# Side-chain replacements in a minibinder against a DUF4440 domain-containing protein

The starting design was a helical minibinder of 93 residues, set against a DUF4440 domain-containing protein from *Sorangium cellulosum*. All structures and effects described here were computed, and none was confirmed by experiment.

Target sequence: MAPRTSMTDEHPAFGQAIRDVMERRARALVTRDLAELALLLADDFSYVNSQGTLWGKAEYLTAVDGGALRWSAQTAEEVGVRGYGDLAVVTCVVRDEGTWHGEPFSARFRSTQVYARREGVWRYIAGQSTGLDQG

Starting binder: GLPTFEQLEAIVKSAYKANGGNKTLAKLLKELKKHYKAVEKAVEDDDLKKMNENYEKVSKILNEVYKYLDDEDKKNLDGLKQAIIQFYMGLVM

Predicted structure:
Amino acid sequence: MAPRTSMTDEHPAFGQAIRDVMERRARALVTRDLAELALLLADDFSYVNSQGTLWGKAEYLTAVDGGALRWSAQTAEEVGVRGYGDLAVVTCVVRDEGTWHGEPFSARFRSTQVYARREGVWRYIAGQSTGLDQG
Amino acid sequence: GLPTFEQLEAIVKSAYKANGGNKTLAKLLKELKKHYKAVEKAVEDDDLKKMNENYEKVSKILNEVYKYLDDEDKKNLDGLKQAIIQFYMGLVM
């Protein structure tokens, strides 16, 4: 008789692997390391923007690279990680700080993020965020 | 959502009247309309590159407009700029 595996249980190595990817993404944004950011995103990465448009990896990276947005910090709070084999679902609050065209900003978003493990490597495969401080 | 050109226009027209129909403000308003309408179009087209290119010009125009604003209009313009920033953050996050 095999023991039942809880889909909501967090294993130390599993949860840490996901948090490591999240921290690397935040650092890549702050340092503008686009090569690192691209490595952390799956080739089939998708993102739903606030207008409801589905963006692929190339469009997302172009938006990050092509804007005048400069992160000074990105932190994740209220992080919950749920594992489903080679998939993980993250919920969190993301706080972004920086400048856009020289104007300072600070903004918070409720985020759902999906990660996939392929050939032993966890990558960000899908995301959507909703603003918490927007009108 | 994205502030409208008309919201920005109201501030510039207030400054225009307060400064005796200043010719520089009239020129700035014309250029603001051109580039902010291009920002609105770029958002409709999901073209963040054109949005950023045109907002660069809008930002410079607004910096010049600031020189003519009273304290209340400065606060109102700051609020509109923050709304634009928050809108942009929602697009890329």

The binder's third helix lay beside target Trp100 and His101. Its fourth ran past target Glu103, Phe105 and Leu69, and its final residue reached target Tyr47, Asp96 and Phe109. Each variant was built on, and compared with, the best design so far, called the incumbent.

## Tyr55Phe/Phe87Leu/Tyr88Phe

Binder Tyr55, in the third helix, rested against target Trp100 and His101. In the fourth, Phe87 touched target Gln51, and Tyr88 met target Leu69 and Trp100. The model indicated severely impaired binding for this variant. Phe55 lost target His101, Phe88 exchanged target Trp100 for Gly67, and binder Asn52 lost its hydrogen bonds. The tyrosine hydroxyls may have helped organize this region, although neither was removed alone.

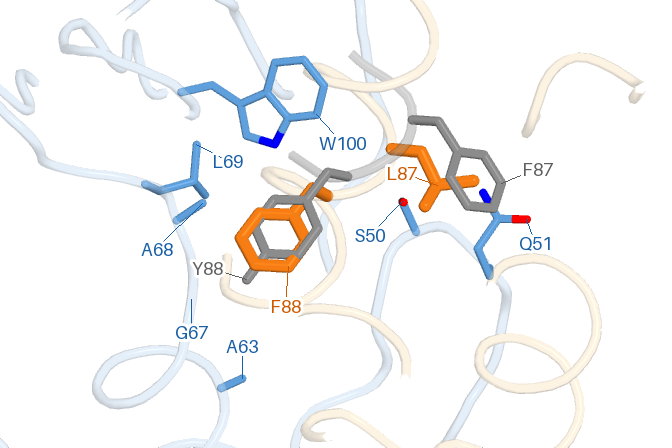
Tyr88Phe and Phe87Leu near target Gln51, Leu69 and Trp100, with old side chains gray, new ones orange and target residues blue. Dashes in these pictures mark polar contacts in a single prediction; the discussion ignores those that don't recur across predictions.

## Met89Val

Binder Met89 extended from the fourth helix to target Leu69, Asp96, Phe105 and Phe109. With valine here, the target was predicted to find the binder a tighter partner, and the variant became the incumbent. Val89 kept only the two target phenylalanines. A compact hydrophobic group may have fitted against these rings with less loss of freedom than flexible methionine.

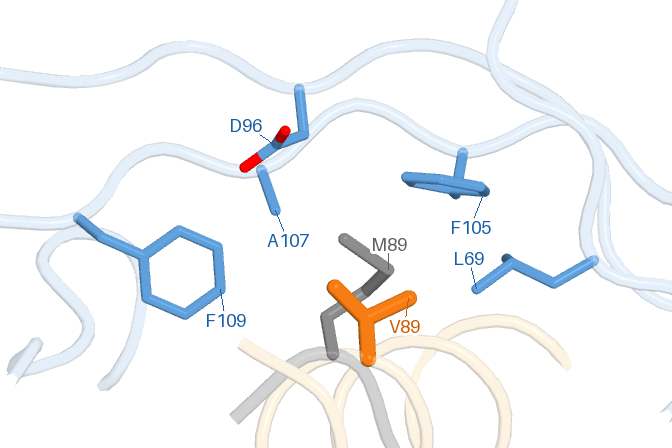
Met89Val among target Leu69, Asp96, Phe105 and Phe109.

## Asn63His/Lys81Gln/Val92Phe

Binder Asn63 grazed target Glu103, with which binder Lys81 formed a salt bridge, while Val92, at the end of the fourth helix, touched target Val64. The replacements greatly weakened predicted binding. Phe92 spread across target Trp55, Ala63, Val64, Leu69 and Trp71, but His63 and Gln81 made no lasting contact. Losing the charge pair may have outweighed the added packing.

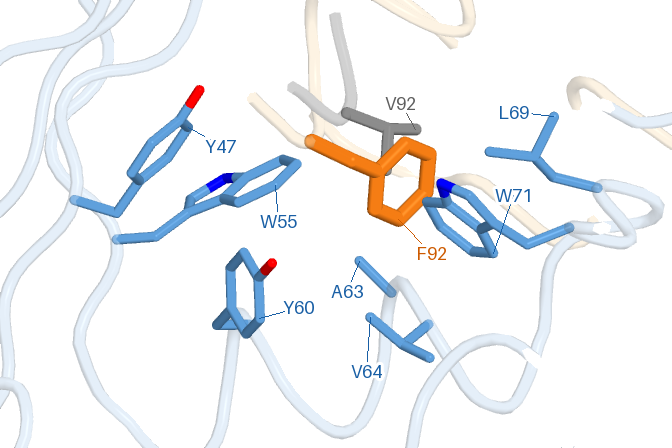
Val92Phe beside target Trp55, Ala63, Val64, Leu69 and Trp71.

## Ile84Tyr/Tyr88Ile

Binder Ile84 and Tyr88, a helical turn apart, both leaned on target Trp100, with Tyr88 also reaching target Leu69. The calculation suggested much poorer binding after the exchange. Both positions kept their partners, but binder Asn52 lost its hydrogen bonds to target Trp100 and His101 and bonded to the target Gly66 backbone. Moving the ring along the helix may have disturbed that neighboring fit.

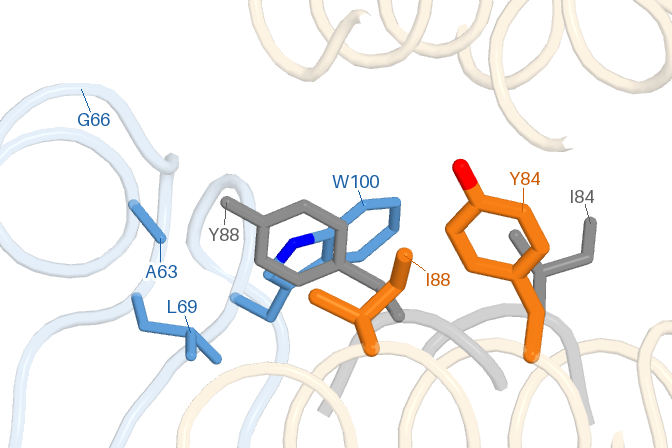
Ile84Tyr and Tyr88Ile near target Gly66, Leu69 and Trp100.

## Gln82Leu/Phe87Asn

Binder Gln82 hydrogen-bonded to the backbone of target Pro104, and binder Phe87 lay against target Gln51. Once both were replaced, the binder was expected to grip more loosely than the incumbent. Neither new residue held a steady contact. Leucine's side chain cannot hydrogen-bond and asparagine offers less surface than phenylalanine, so either could have contributed.

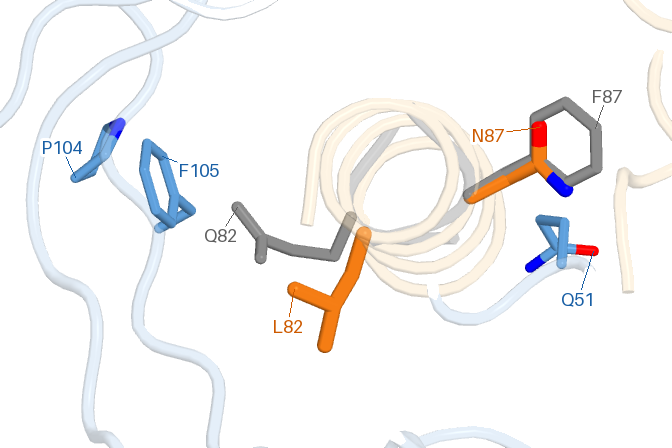
Gln82Leu and Phe87Asn with target Gln51, Pro104 and Phe105.

## Tyr55His/Phe87Gln/Met93Phe

Binder Tyr55 adjoined target Trp100 and His101, and binder Phe87 target Gln51. The terminal Met93 nestled against target Trp71, Asp96 and Phe109, its backbone bonding to target Tyr47 and Ser129. Modelled binding was heavily impaired. His55 kept its partners, Gln87 only brushed target Gln51, and Phe93 traded the target Ser129 bond for one to Ser50. These modest shifts did not explain so large a loss.

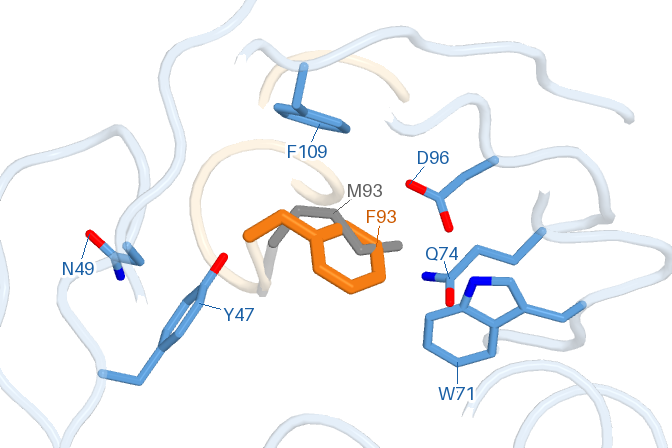
Met93Phe beside target Tyr47, Trp71, Asp96 and Phe109.

## Ser14Lys/Asn52Ser/Ile85Val

Binder Ser14, in the first helix, had no stable target contact. Binder Asn52 touched target Gly67 and hydrogen-bonded to Trp100 and His101, while binder Ile85 met target Trp100, Glu103 and Phe105. The target was predicted to hold this variant more tightly, making it the incumbent.

Lys14 remained off the interface and Val85 kept isoleucine's partners. Ser52 preserved the hydrogen bonds, settled against target Trp100 and added a bond from its backbone to target His101. The shorter polar side chain plausibly allowed a closer approach, though its contribution was not isolated.

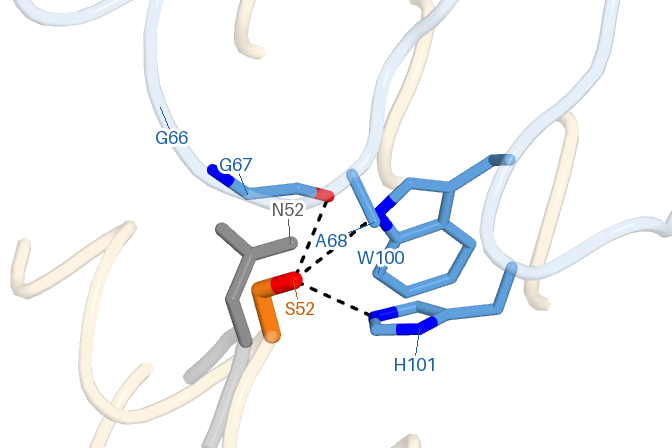
Asn52Ser near target Gly67, Trp100 and His101.

## Ser52Pro

Binder Ser52 now linked the third helix to target Trp100 and His101. Proline in its place sharply weakened computed binding. The backbone bond to target His101 survived, but the side-chain bonds vanished and Pro52 lay against target Gly67. The missing hydroxyl was a likely cause, and proline may also have strained the helix.

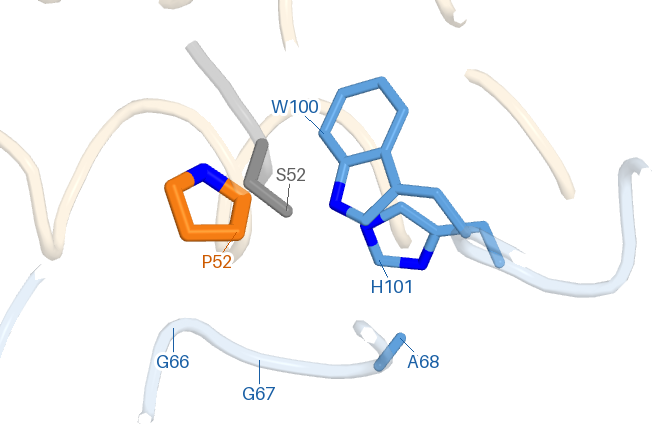
Ser52Pro with target Gly67, Trp100 and His101.

## Lys81Gly/Leu91Ile/Val92Tyr

Binder Lys81 paired with target Glu103. Binder Leu91 touched target Gln51 and bonded through its backbone to Asn49, and binder Val92 now contacted target Leu69. The prediction pointed to far poorer binding. Ile91 shifted toward target Trp55 and Tyr92 added target Ala63, but the salt bridge disappeared and binder Ser52 lost target Trp100. Glycine, which removes the charge and tends to destabilize helices, was a plausible contributor.

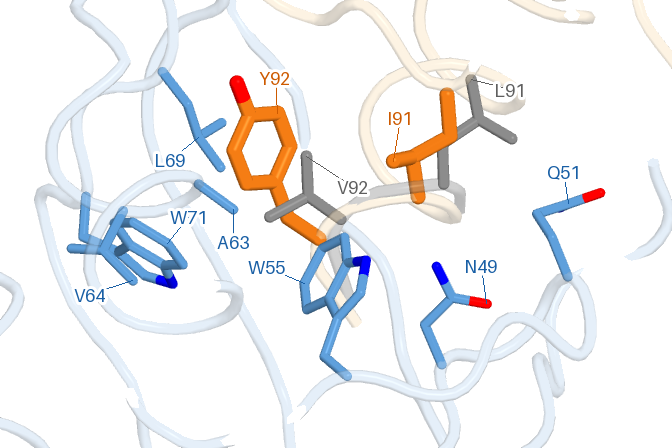
Leu91Ile and Val92Tyr near target Gln51, Trp55, Ala63 and Leu69.

## Val89Thr

Binder Val89 sat against target Phe105 and Phe109. With threonine, the modelled grip was far looser than the incumbent's. Thr89 retained only target Phe105, and binder Gln86 lost its bond to the target Ser106 backbone. Since threonine is nearly valine's shape, the penalty probably came from placing a hydroxyl against nonpolar rings.

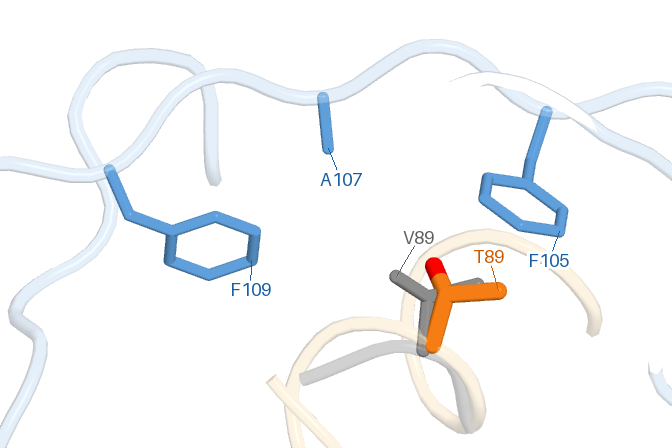
Val89Thr beside target Phe105, Ala107 and Phe109.

## Tyr55Leu/Glu56Ser/Leu91Met

Binder Tyr55 and Glu56 both bordered target His101, with Tyr55 also on Trp100, while binder Leu91 touched target Gln51. The model reported greatly impaired binding. Met91 gained target Trp55, but Leu55 lost target His101, Ser56 scarcely reached it, and binder Ser52 let go of target Trp100. The smaller third-helix side chains probably supported this patch less well.

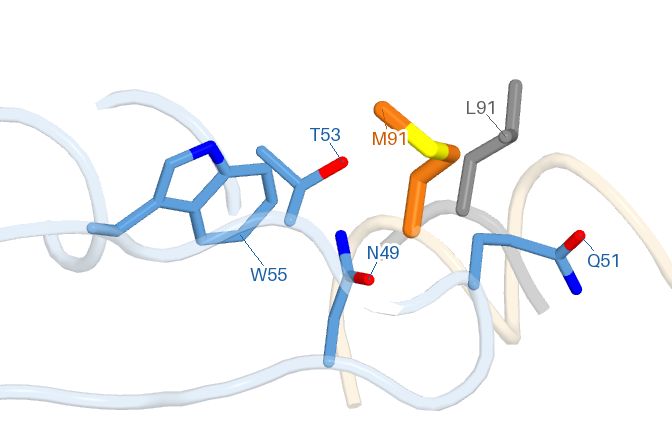
Leu91Met with target Asn49, Gln51 and Trp55.

## Ser52Tyr/Ile84Phe

Binder Ser52 was bonded to target Trp100 and His101, while binder Ile84 only skimmed Trp100. With aromatic residues at both positions, the binder was predicted to be a much looser partner. The complex could not be placed reliably, so no new contacts could be assigned. Crowding around target Trp100 was one possible cause.

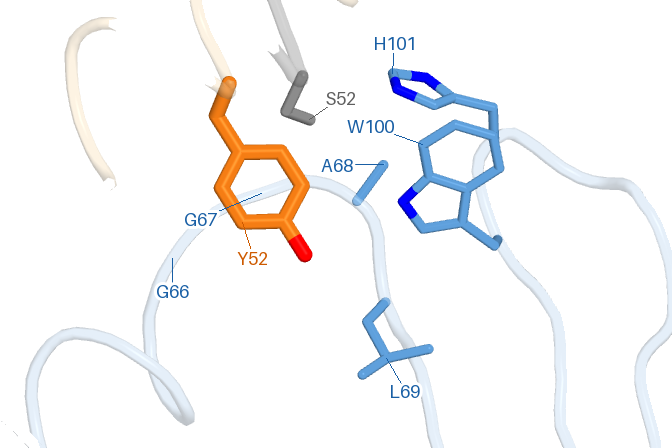
Ser52Tyr, in an uncertain pose, near target Gly67, Trp100 and His101.

## Lys81Ala/Met93Phe

Binder Lys81 supplied the salt bridge to target Glu103, and binder Met93 lay among target Trp71, Asp96, Phe105 and Phe109. This pair of replacements strongly weakened predicted binding. Ala81 made no steady contact, Phe93 lost target Phe105, and binder Ser52 parted from target Trp100. Both the lost charge and the rigid ring had featured in earlier setbacks, and either may have been responsible.

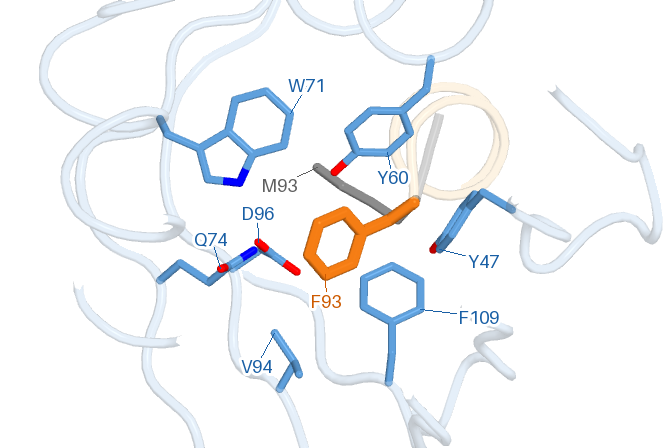
Met93Phe among target Tyr47, Trp71, Asp96 and Phe109.

## Ser52Ala

Alanine removed only the hydroxyl through which binder Ser52 engaged target Trp100 and His101. The calculation indicated much poorer binding. Like proline, Ala52 touched target Gly67 and kept just the backbone bond to target His101. Because alanine suits helices, the result implied that this position needed a hydrogen-bonding side chain as well as small size.

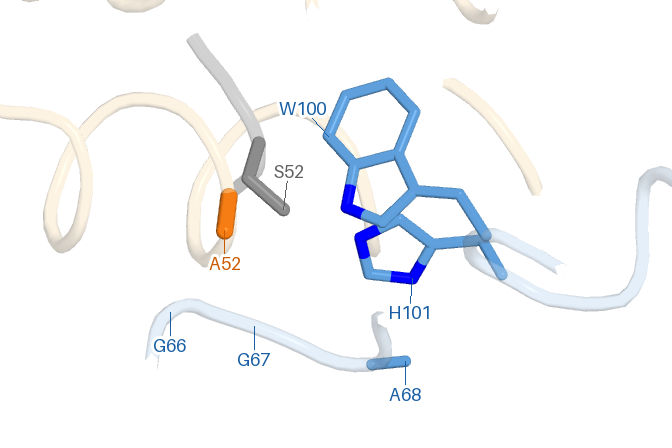
Ser52Ala beside target Gly67, Trp100 and His101.

## Leu91Asn/Val92Trp

Binder Leu91 contacted target Asn49 and Gln51, and binder Val92 touched only target Leu69. After these replacements, the binder was expected to grip more tightly than the incumbent, which it succeeded.

Asn91 kept leucine's contacts. Trp92 covered target Trp55, Ala63, Val64, Leu69 and Trp71, and its backbone bonded to target Asn49. Filling this hydrophobic patch probably helped, although Asn91 may share the credit. The earlier variants with a ring at position 92 had both lacked binder Lys81, which might explain their different fate.

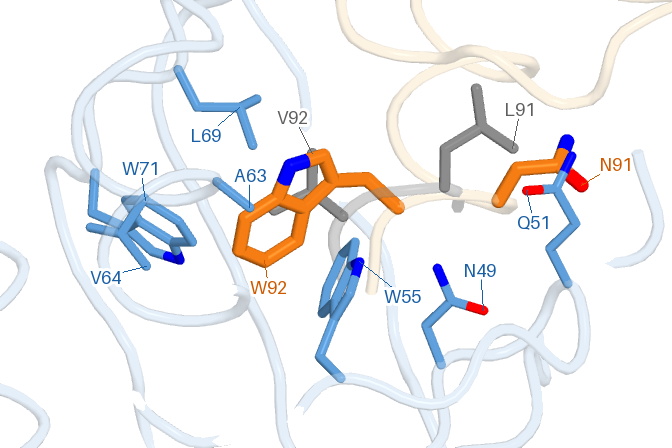
Leu91Asn and Val92Trp with target Asn49, Gln51, Trp55, Leu69 and Trp71.

## Tyr55Gln/Gln86Thr/Met93Asn

Binder Tyr55 rested on target Trp100 and His101, binder Gln86 lightly brushed target Phe105 to Ala107 and Gly135, and binder Met93 met target Trp71, Asp96, Phe105 and Phe109. The model indicated impaired binding. The pose shifted, with Thr86 reaching target Phe109 and Asn93 hydrogen-bonding to target Asp96 and, through its backbone, to Arg25, Tyr47, Gln113 and Tyr124. These bonds apparently did not offset the packing lost, including that of Gln55 with target His101 and Asn93 with target Trp71.

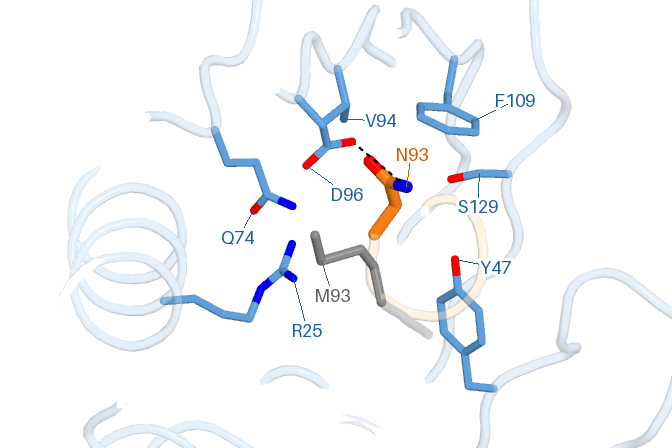
Met93Asn near target Arg25, Tyr47, Asp96 and Phe109, with the old binder laid onto the new pose.

## The resulting design and the target's preferences

The best design carried Ser14Lys/Asn52Ser/Ile85Val/Met89Val/Leu91Asn/Val92Trp. Its interface was modelled with confidence, and it was predicted to bind far better than the starting design.

Final binder: GLPTFEQLEAIVKKAYKANGGNKTLAKLLKELKKHYKAVEKAVEDDDLKKMSENYEKVSKILNEVYKYLDDEDKKNLDGLKQAIVQFYVGNWM

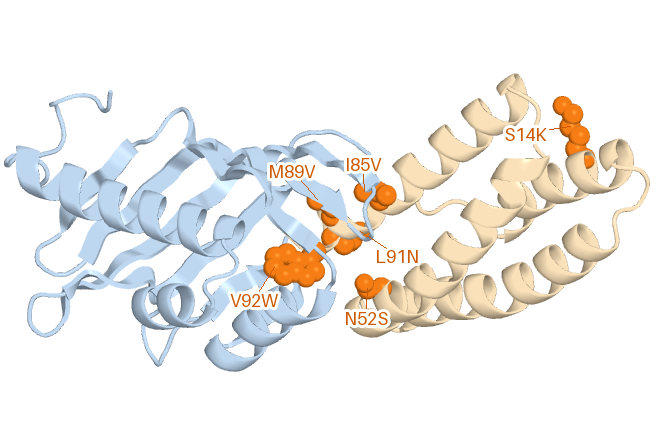
The final complex, with the target pale blue, the binder pale orange and side chains differing from the start shown as orange spheres.

The clearest preferences came from single replacements. At binder position 52, the predictions favored a small hydrogen-bonding side chain facing target Trp100 and His101. At position 89, they favored a compact, nonpolar one against target Phe105.

Combined replacements gave less certain guidance. The predictions favored tryptophan at binder position 92, with Asn91 beside it, over the hydrophobic patch around target Leu69 and Trp71. They also favored retaining binder Tyr55 and Tyr88 around target Trp100, Lys81 opposite target Glu103, Gln82 at the target Pro104 backbone, and Met93 against target Trp71 and Phe109.

They disfavored stripping the hydroxyl from binder position 52, introducing one at 89, adding rings at 52 and 84 together, and every combination that removed the charge at 81. Extra contacts in one region did not reliably compensate for disturbing those around target Trp100, His101 and Glu103.